The surface this binder covers consists of two helical stretches and the loop between them, where a tyrosine, a phenylalanine and a methionine sit among polar and charged neighbors. It belongs to the MSMEG_0570 family nitrogen starvation response protein.

Target sequence: MPAMSFRIRWPDGQETDCYSPSLVIRDYVAVGGAYPVEVFMHSMRTALEIASERVRQKYGFACSRAMDQLATLEQLATDHADGDASRSADQGEDDGQRPGTVTVLAFGDAY

The starting design, a 63-residue helical minibinder: SEREYLIAFIEEQLRDVRQYLERNQRRLARTSSKRNIARWSGNIEGYQAAVAEYEARLAEVLQ

Predicted structure:
Amino acid sequence: MPAMSFRIRWPDGQETDCYSPSLVIRDYVAVGGAYPVEVFMHSMRTALEIASERVRQKYGFACSRAMDQLATLEQLATDHADGDASRSADQGEDDGQRPGTVTVLAFGDAY
Amino acid sequence: SEREYLIAFIEEQLRDVRQYLERNQRRLARTSSKRNIARWSGNIEGYQAAVAEYEARLAEVLQ
């Protein structure tokens, strides 16, 4: 199963290039899809675990890039989950913000 | 050969995870946030376990 990349945009506008060791990400999200951060993170945990399990079945150990990708997404979700730029975390207010979503911008070529 | 591909793949995993480990160690050294200390310490623990696993697997394959 080939690896792939995909690009997302966090609620605060930051974009992230992501990696998966399999195409299974496409079963959970679609280009142009916008998902609440919690829903997106649940999908990522599930999909990257499946992808890493495929590597483990083939080679006998988990995929280090999948481990790092998930750890990175967990950190970014915490840092960028609010619907405003990161400056809203500095303000410490909820001034009518709408729920934050992650937008899937593109799937990269398989490799 | 499959053996050569496996060795190269394990070495790639080791290179990557050692880089991730260093990055998290630097982040940990620069923070006073209790949340980030817990996060990056947890990442470091996981990456250290992965290094040990990859090194053991590589030694087994290389004989």
């Amino acid at each position: 199963m080939p690896a792939m990349s995909f690009r997302i945009r966090w609620p605060d506008g930051q974009e992230t290039d992501c990696y998966s060791p399999s195409l299974v990400i496409r079963d959970y999200v679609a280009v142009g899809g916008a998902y609440p951060v919690e829903v997106f993170m649940h999908s990522m945990r599930t999909a990257l675990e499946i992808a890493s399990e495929r590597v483990r079945q083939k080679y006998g150990f988990a995929c280090s890039r999948a481990m790092d990708q998930l750890a990175t997404l967990e950190q970014l979700a915490t840092d960028h989950a609010d619907g405003d730029a990161s400056r809203s975390a500095d303000q410490g207010e909820d001034d009518g913000q709408r729920p934050g979503t992650v937008t899937v911008l593109a799937f990269g070529d398989a490799y | 050969s499959e053996r050569e591909y496996l060795i190269a793949f394990i070495e790639e995993q080791l290179r990557d995870v050692r880089q991730y480990l260093e990055r998290n160690q630097r982040r940990l050294a620069r923070t006073s946030s209790k949340r980030n200390i817990a996060r990056w310490s947890g990442n470091i623990e996981g990456y250290q376990a992965a290094v040990a696993e990859y090194e053991a697997r590589l030694a087994e394959v290389l004989q």

Every structure and effect here comes from computed predictions, not measurements. Each mutant is built on the best design so far, called the template, and all swaps are in the binder.

Do Q13R and R23I, both in helix 1, weaken the predicted interaction? The starting design has no reliable placement on the target, so neither original residue has known partners.

Result: Yes, the predicted interaction weakens. The mutant cannot be placed reliably either, leaving no contacts to explain why.

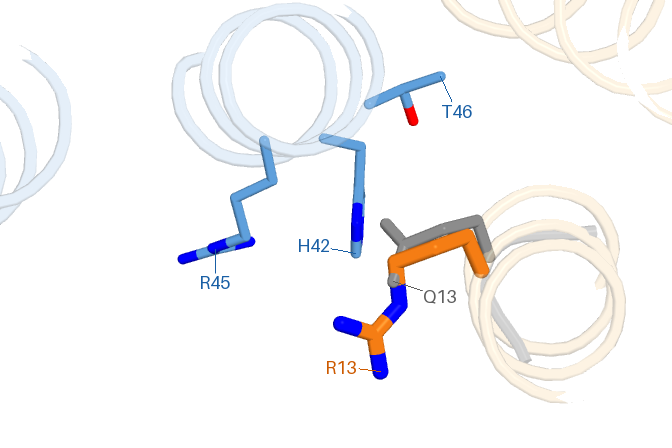
Q13R near target H42, R45 and T46, with the old binder laid onto the mutant's pose, the old side chain gray, the new one orange and target residues blue. In every panel, a dashed line is a polar contact in that particular model; the text counts only contacts that most of the models share.

What are V17A in helix 1 and Y54I in helix 2 likely to do to binding? Again, the old residues have no dependable contacts.

Result: Likely enhance it, and this mutant becomes the template. The binder now settles into place, with I54 against target F61 in the loop and A17 grazing target S64. Smaller side chains may let the helices approach more closely, though neither swap can be credited alone.

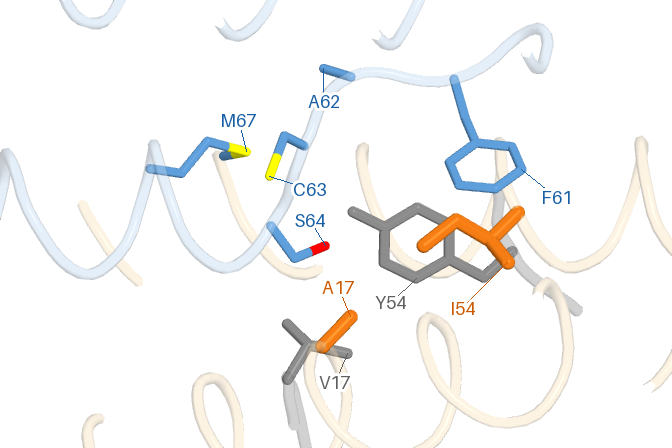
Y54I and V17A beside target F61, S64 and M67.

I need a binder at least as good as the template. Does Y20A with A50G clear that bar? Y20 in helix 1 lies across target S64, R65 and D68, while A50 in helix 2 meets target M67.

Result: No, it falls far short in the prediction, with no trustworthy pose. Both swaps remove packing surface, and glycine may also loosen the helix.

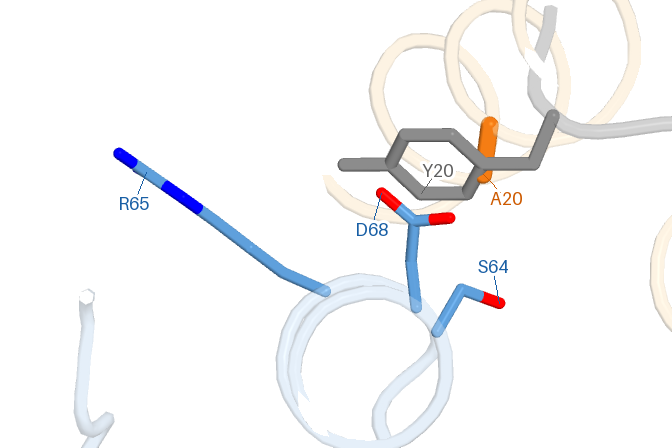
Y20A beside target S64, R65 and D68.

Would D16E with Y20T make the binder bind any differently? D16 in helix 1 has no steady target partner, whereas Y20 covers target S64, R65 and D68.

Result: Yes, predicted binding is far weaker, and the placement becomes uncertain. Threonine is probably too short to replace the ring, although these swaps are not separated here.

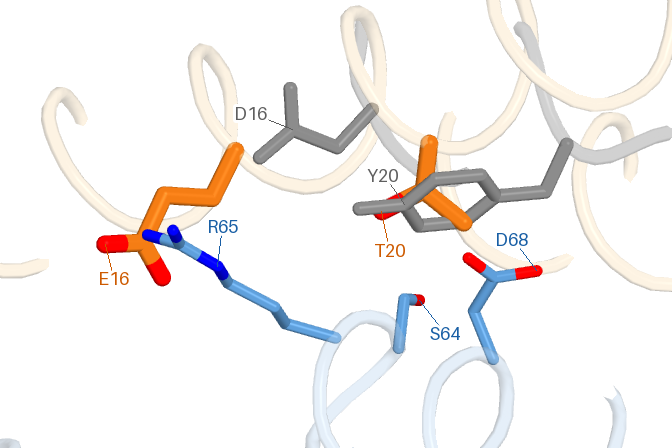
Y20T and D16E with target S64, R65 and D68.

Does I10H, replacing a helix 1 residue that rests on target F61, weaken the interaction?

Result: Yes, the modelled interaction weakens sharply, and no clear pose remains. A polar histidine is probably a poor substitute for a greasy isoleucine against phenylalanine.

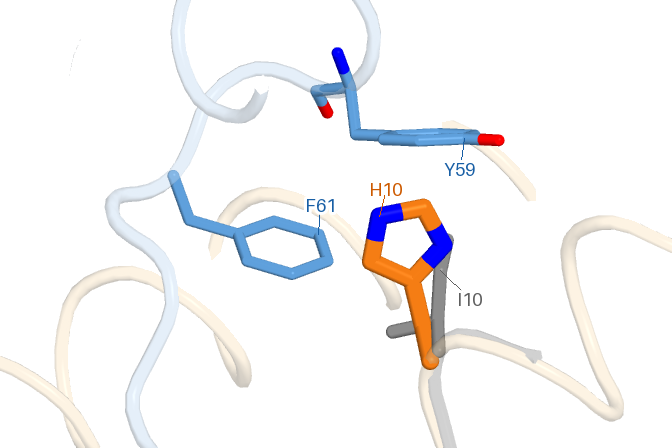
I10H laid onto the template's pose, near target Y59 and F61.

What are Y20R and R57M likely to do to binding? Y20 sits on target S64, R65 and D68. R57 in helix 2 leans on target F61 and hydrogen-bonds to the backbone of target Y59.

Result: Likely diminish it greatly. The binder no longer docks convincingly. Methionine's side chain cannot donate that hydrogen bond, and arginine lacks tyrosine's aromatic ring, so either swap could be responsible.

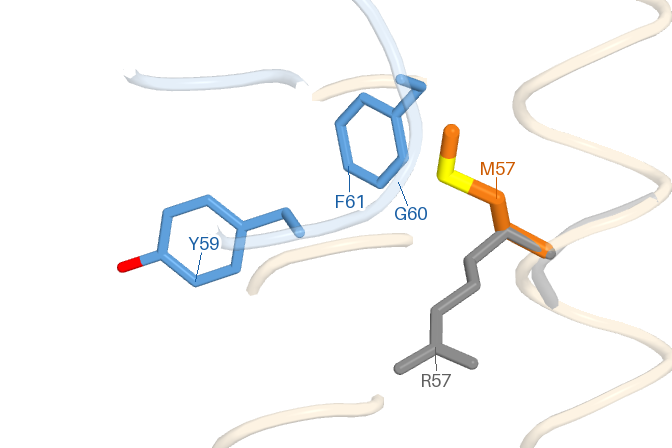
R57M laid onto the template's pose, near target Y59, G60 and F61.

I need to at least match the template. Does Y20W, exchanging the ring over target S64, R65 and D68 for a larger one, manage that?

Result: No, predicted binding falls far short, without a dependable pose. Being aromatic is apparently not enough, and tryptophan may be the wrong size or shape for this spot.

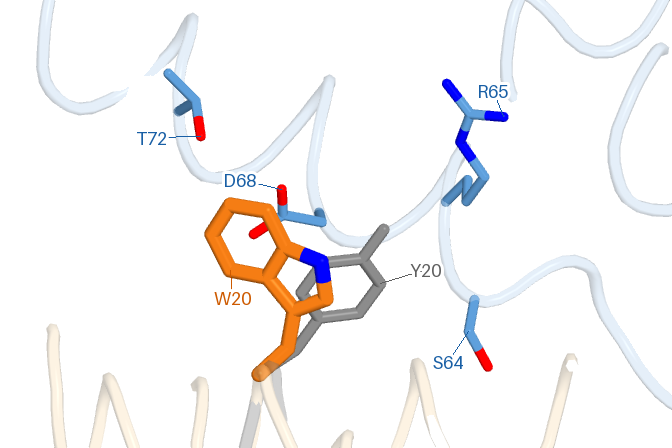
Y20W laid onto the template's pose, near target S64, R65, D68 and T72.

Would R23K with N43S change binding? R23 in helix 1 forms a salt bridge with target D68, and N43 in helix 2 brushes target A71.

Result: Yes, the mutant is expected to bind far more weakly, and its position is unresolved. Lysine keeps the charge, so arginine's reach and hydrogen-bonding geometry may matter, but N43S could also be the cause.

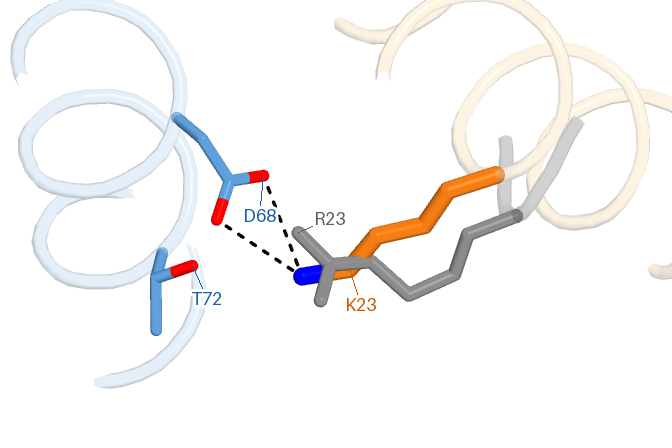
R23K beside target D68 and T72.

Does A17L, at the helix 1 position that lightly touches target S64, weaken the interaction?

Result: Yes, the computed interaction weakens greatly, and the binder has no settled placement. Alanine's light contact may reflect a narrow gap that leucine overfills.

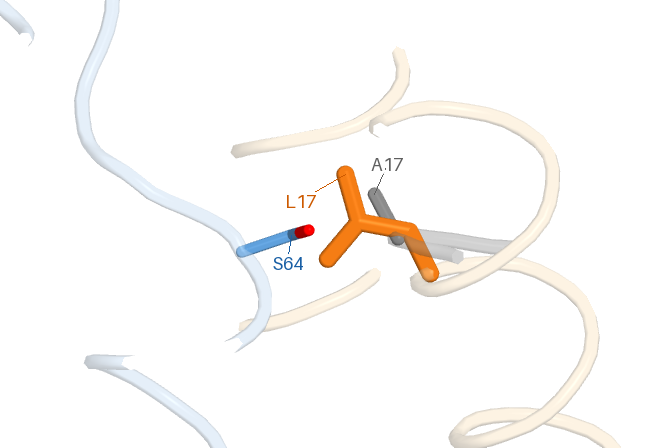
A17L beside target S64.

What is Y47F likely to do to binding? Y47 in helix 2 presses against target M67 and D68, hydrogen-bonding to the latter's side chain and backbone.

Result: Likely enhance it greatly, and Y47F joins the template. F47 keeps the packing against target M67 and D68 without the hydrogen bonds. Perhaps burying the hydroxyl costs more than those bonds repay, or the ring sits better without it.

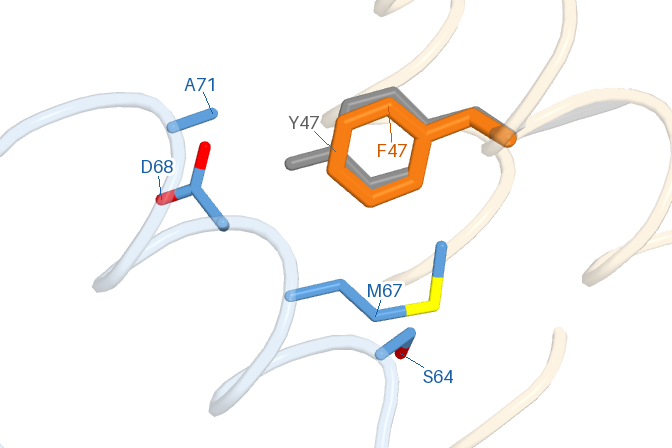
Y47F among target S64, M67, D68 and A71.

I need something at least as good as this template. Does F9I with F47K qualify? F9 in helix 1 contacts target Y59 and F61, while F47 lies against target M67 and D68.

Result: No, it is predicted to fall far short, and no reliable pose emerges. Both rings are gone, and putting a charge beside target M67 is plausibly costly.

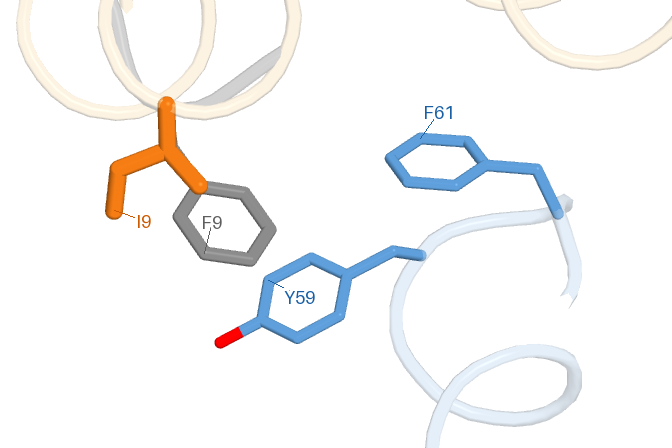
F9I laid onto the template's pose, near target Y59 and F61.

Would D16E with W40Y leave binding any different? In this template, D16 skims target S64, and W40 in helix 2 rests on target Q75.

Result: Yes, predicted binding is stronger, and both swaps enter the template. E16 lightly touches target S64 and R65, while Y40 hydrogen-bonds to target Q75. The gain could come from that bond, from a longer acidic side chain approaching the target's arginine, or from both.

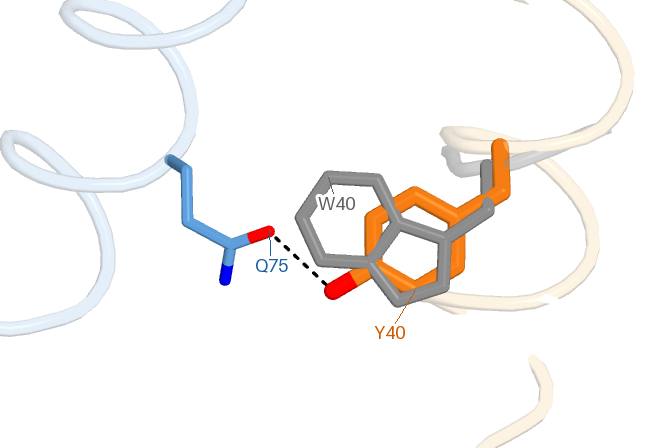
W40Y beside target Q75.

Does A17G, removing the methyl group next to target S64, weaken the interaction?

Result: No, the predicted interaction is essentially unaffected, and the template keeps alanine. G17 still grazes target S64, suggesting that this position mainly needs to be small.

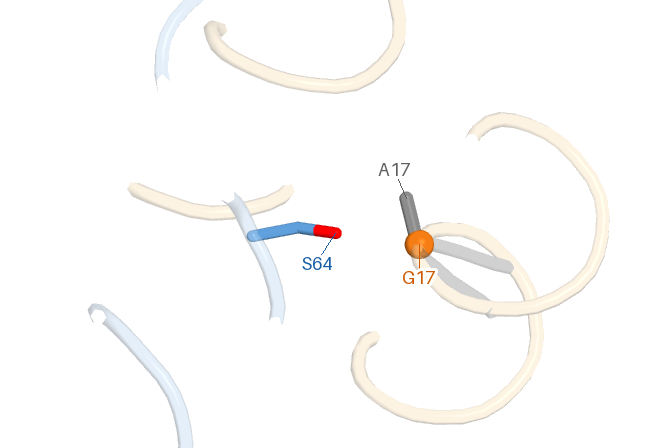
A17G beside target S64.

What are E16R and R23M likely to do to binding? E16 brushes target S64 and R65, and R23 pairs with the negative charge of target D68.

Result: Likely diminish it severely, with no credible placement left. Methionine cannot form the salt bridge, and R16 may repel target R65. Their separate effects are unknown.

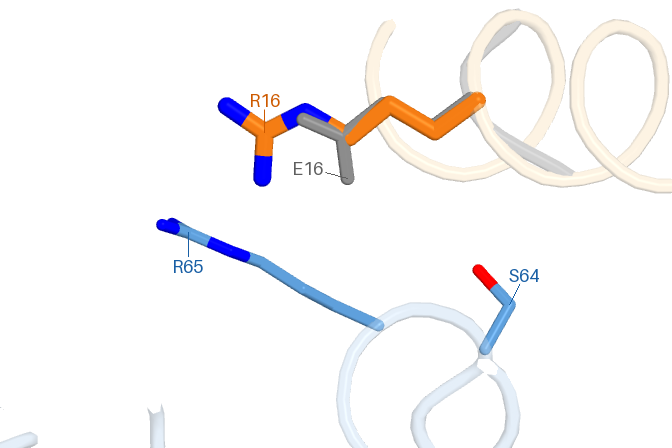
E16R laid onto the template's pose, near target S64 and R65.

I need a binder no worse than the template. Does F9M with E53L clear that bar? F9 rests on target Y59. Binder E53, in helix 2, forms a salt bridge with target R56, lies against target F61 and hydrogen-bonds to the backbone of target A62.

Result: No, modelled binding falls far short. The binder adopts a different pose, with M9 against the target's E49 and E53, and L53 against target Y28. Losing the aromatic packing and the polar contacts together probably releases it from the loop.

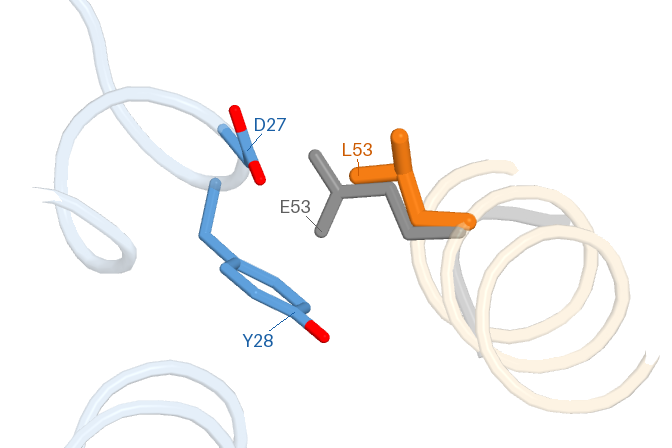
E53L near target D27 and Y28, with the old binder laid onto the mutant's pose.

Would F9W with F47I alter binding? F9 meets target Y59, while F47 now spans target S64, M67 and D68.

Result: Yes, binding is expected to be far weaker, and the pose is uncertain. Tryptophan may crowd target Y59, or branched isoleucine may fail to cover the surface that a flat ring does.

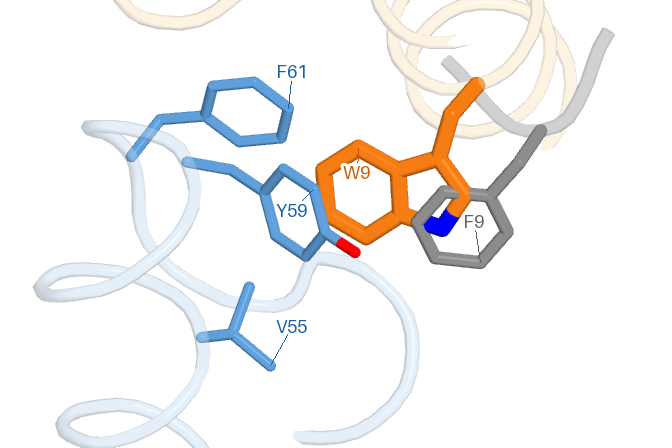
F9W beside target V55, Y59 and F61.

The best design overall carries D16E, V17A, W40Y, Y47F and Y54I. It has a confidently modelled interface and is predicted to bind far better than the start.

Its sequence: SEREYLIAFIEEQLREARQYLERNQRRLARTSSKRNIARYSGNIEGFQAAVAEIEARLAEVLQ

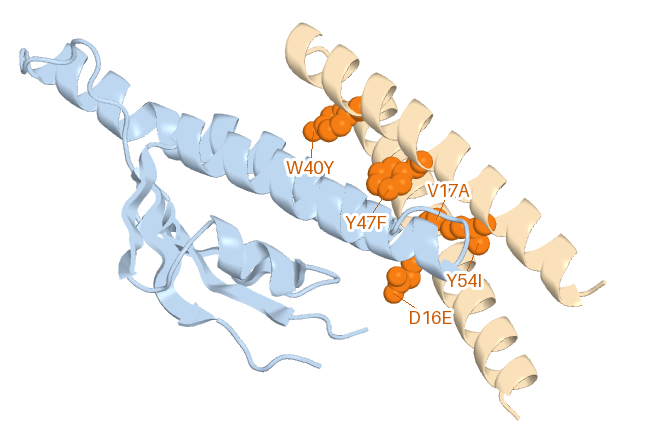
The whole final complex, with the target pale blue, the binder pale orange and side chains that differ from the start as orange spheres.

So what does this target want? Around its loop, the predictions favor hydrophobic packing: binder L6 and F9 on target Y59, and binder I10 and I54 on target F61. Binder Q13, E53 and R57 also surround F61, with the glutamate pairing with target R56 and both charged residues hydrogen-bonding to the target backbone.

Along the following target helix, they favor binder Y20 across S64, R65 and D68, a phenylalanine at binder position 47 joining A50 against target M67, and alanine or glycine at position 17. Binder R23 supplies the salt bridge to target D68, while binder R35, R39 and Y40 reach the patch around target Q75 and T78, though their individual worth is untested.

The clearest things to avoid, each predicted to hurt on its own, are histidine at binder position 10, leucine at 17, tryptophan at 20 and tyrosine's hydroxyl at 47. With less certainty, the paired swaps also argue against giving up the rings at 9, 20 and 47 or replacing binder R23, E53 and R57.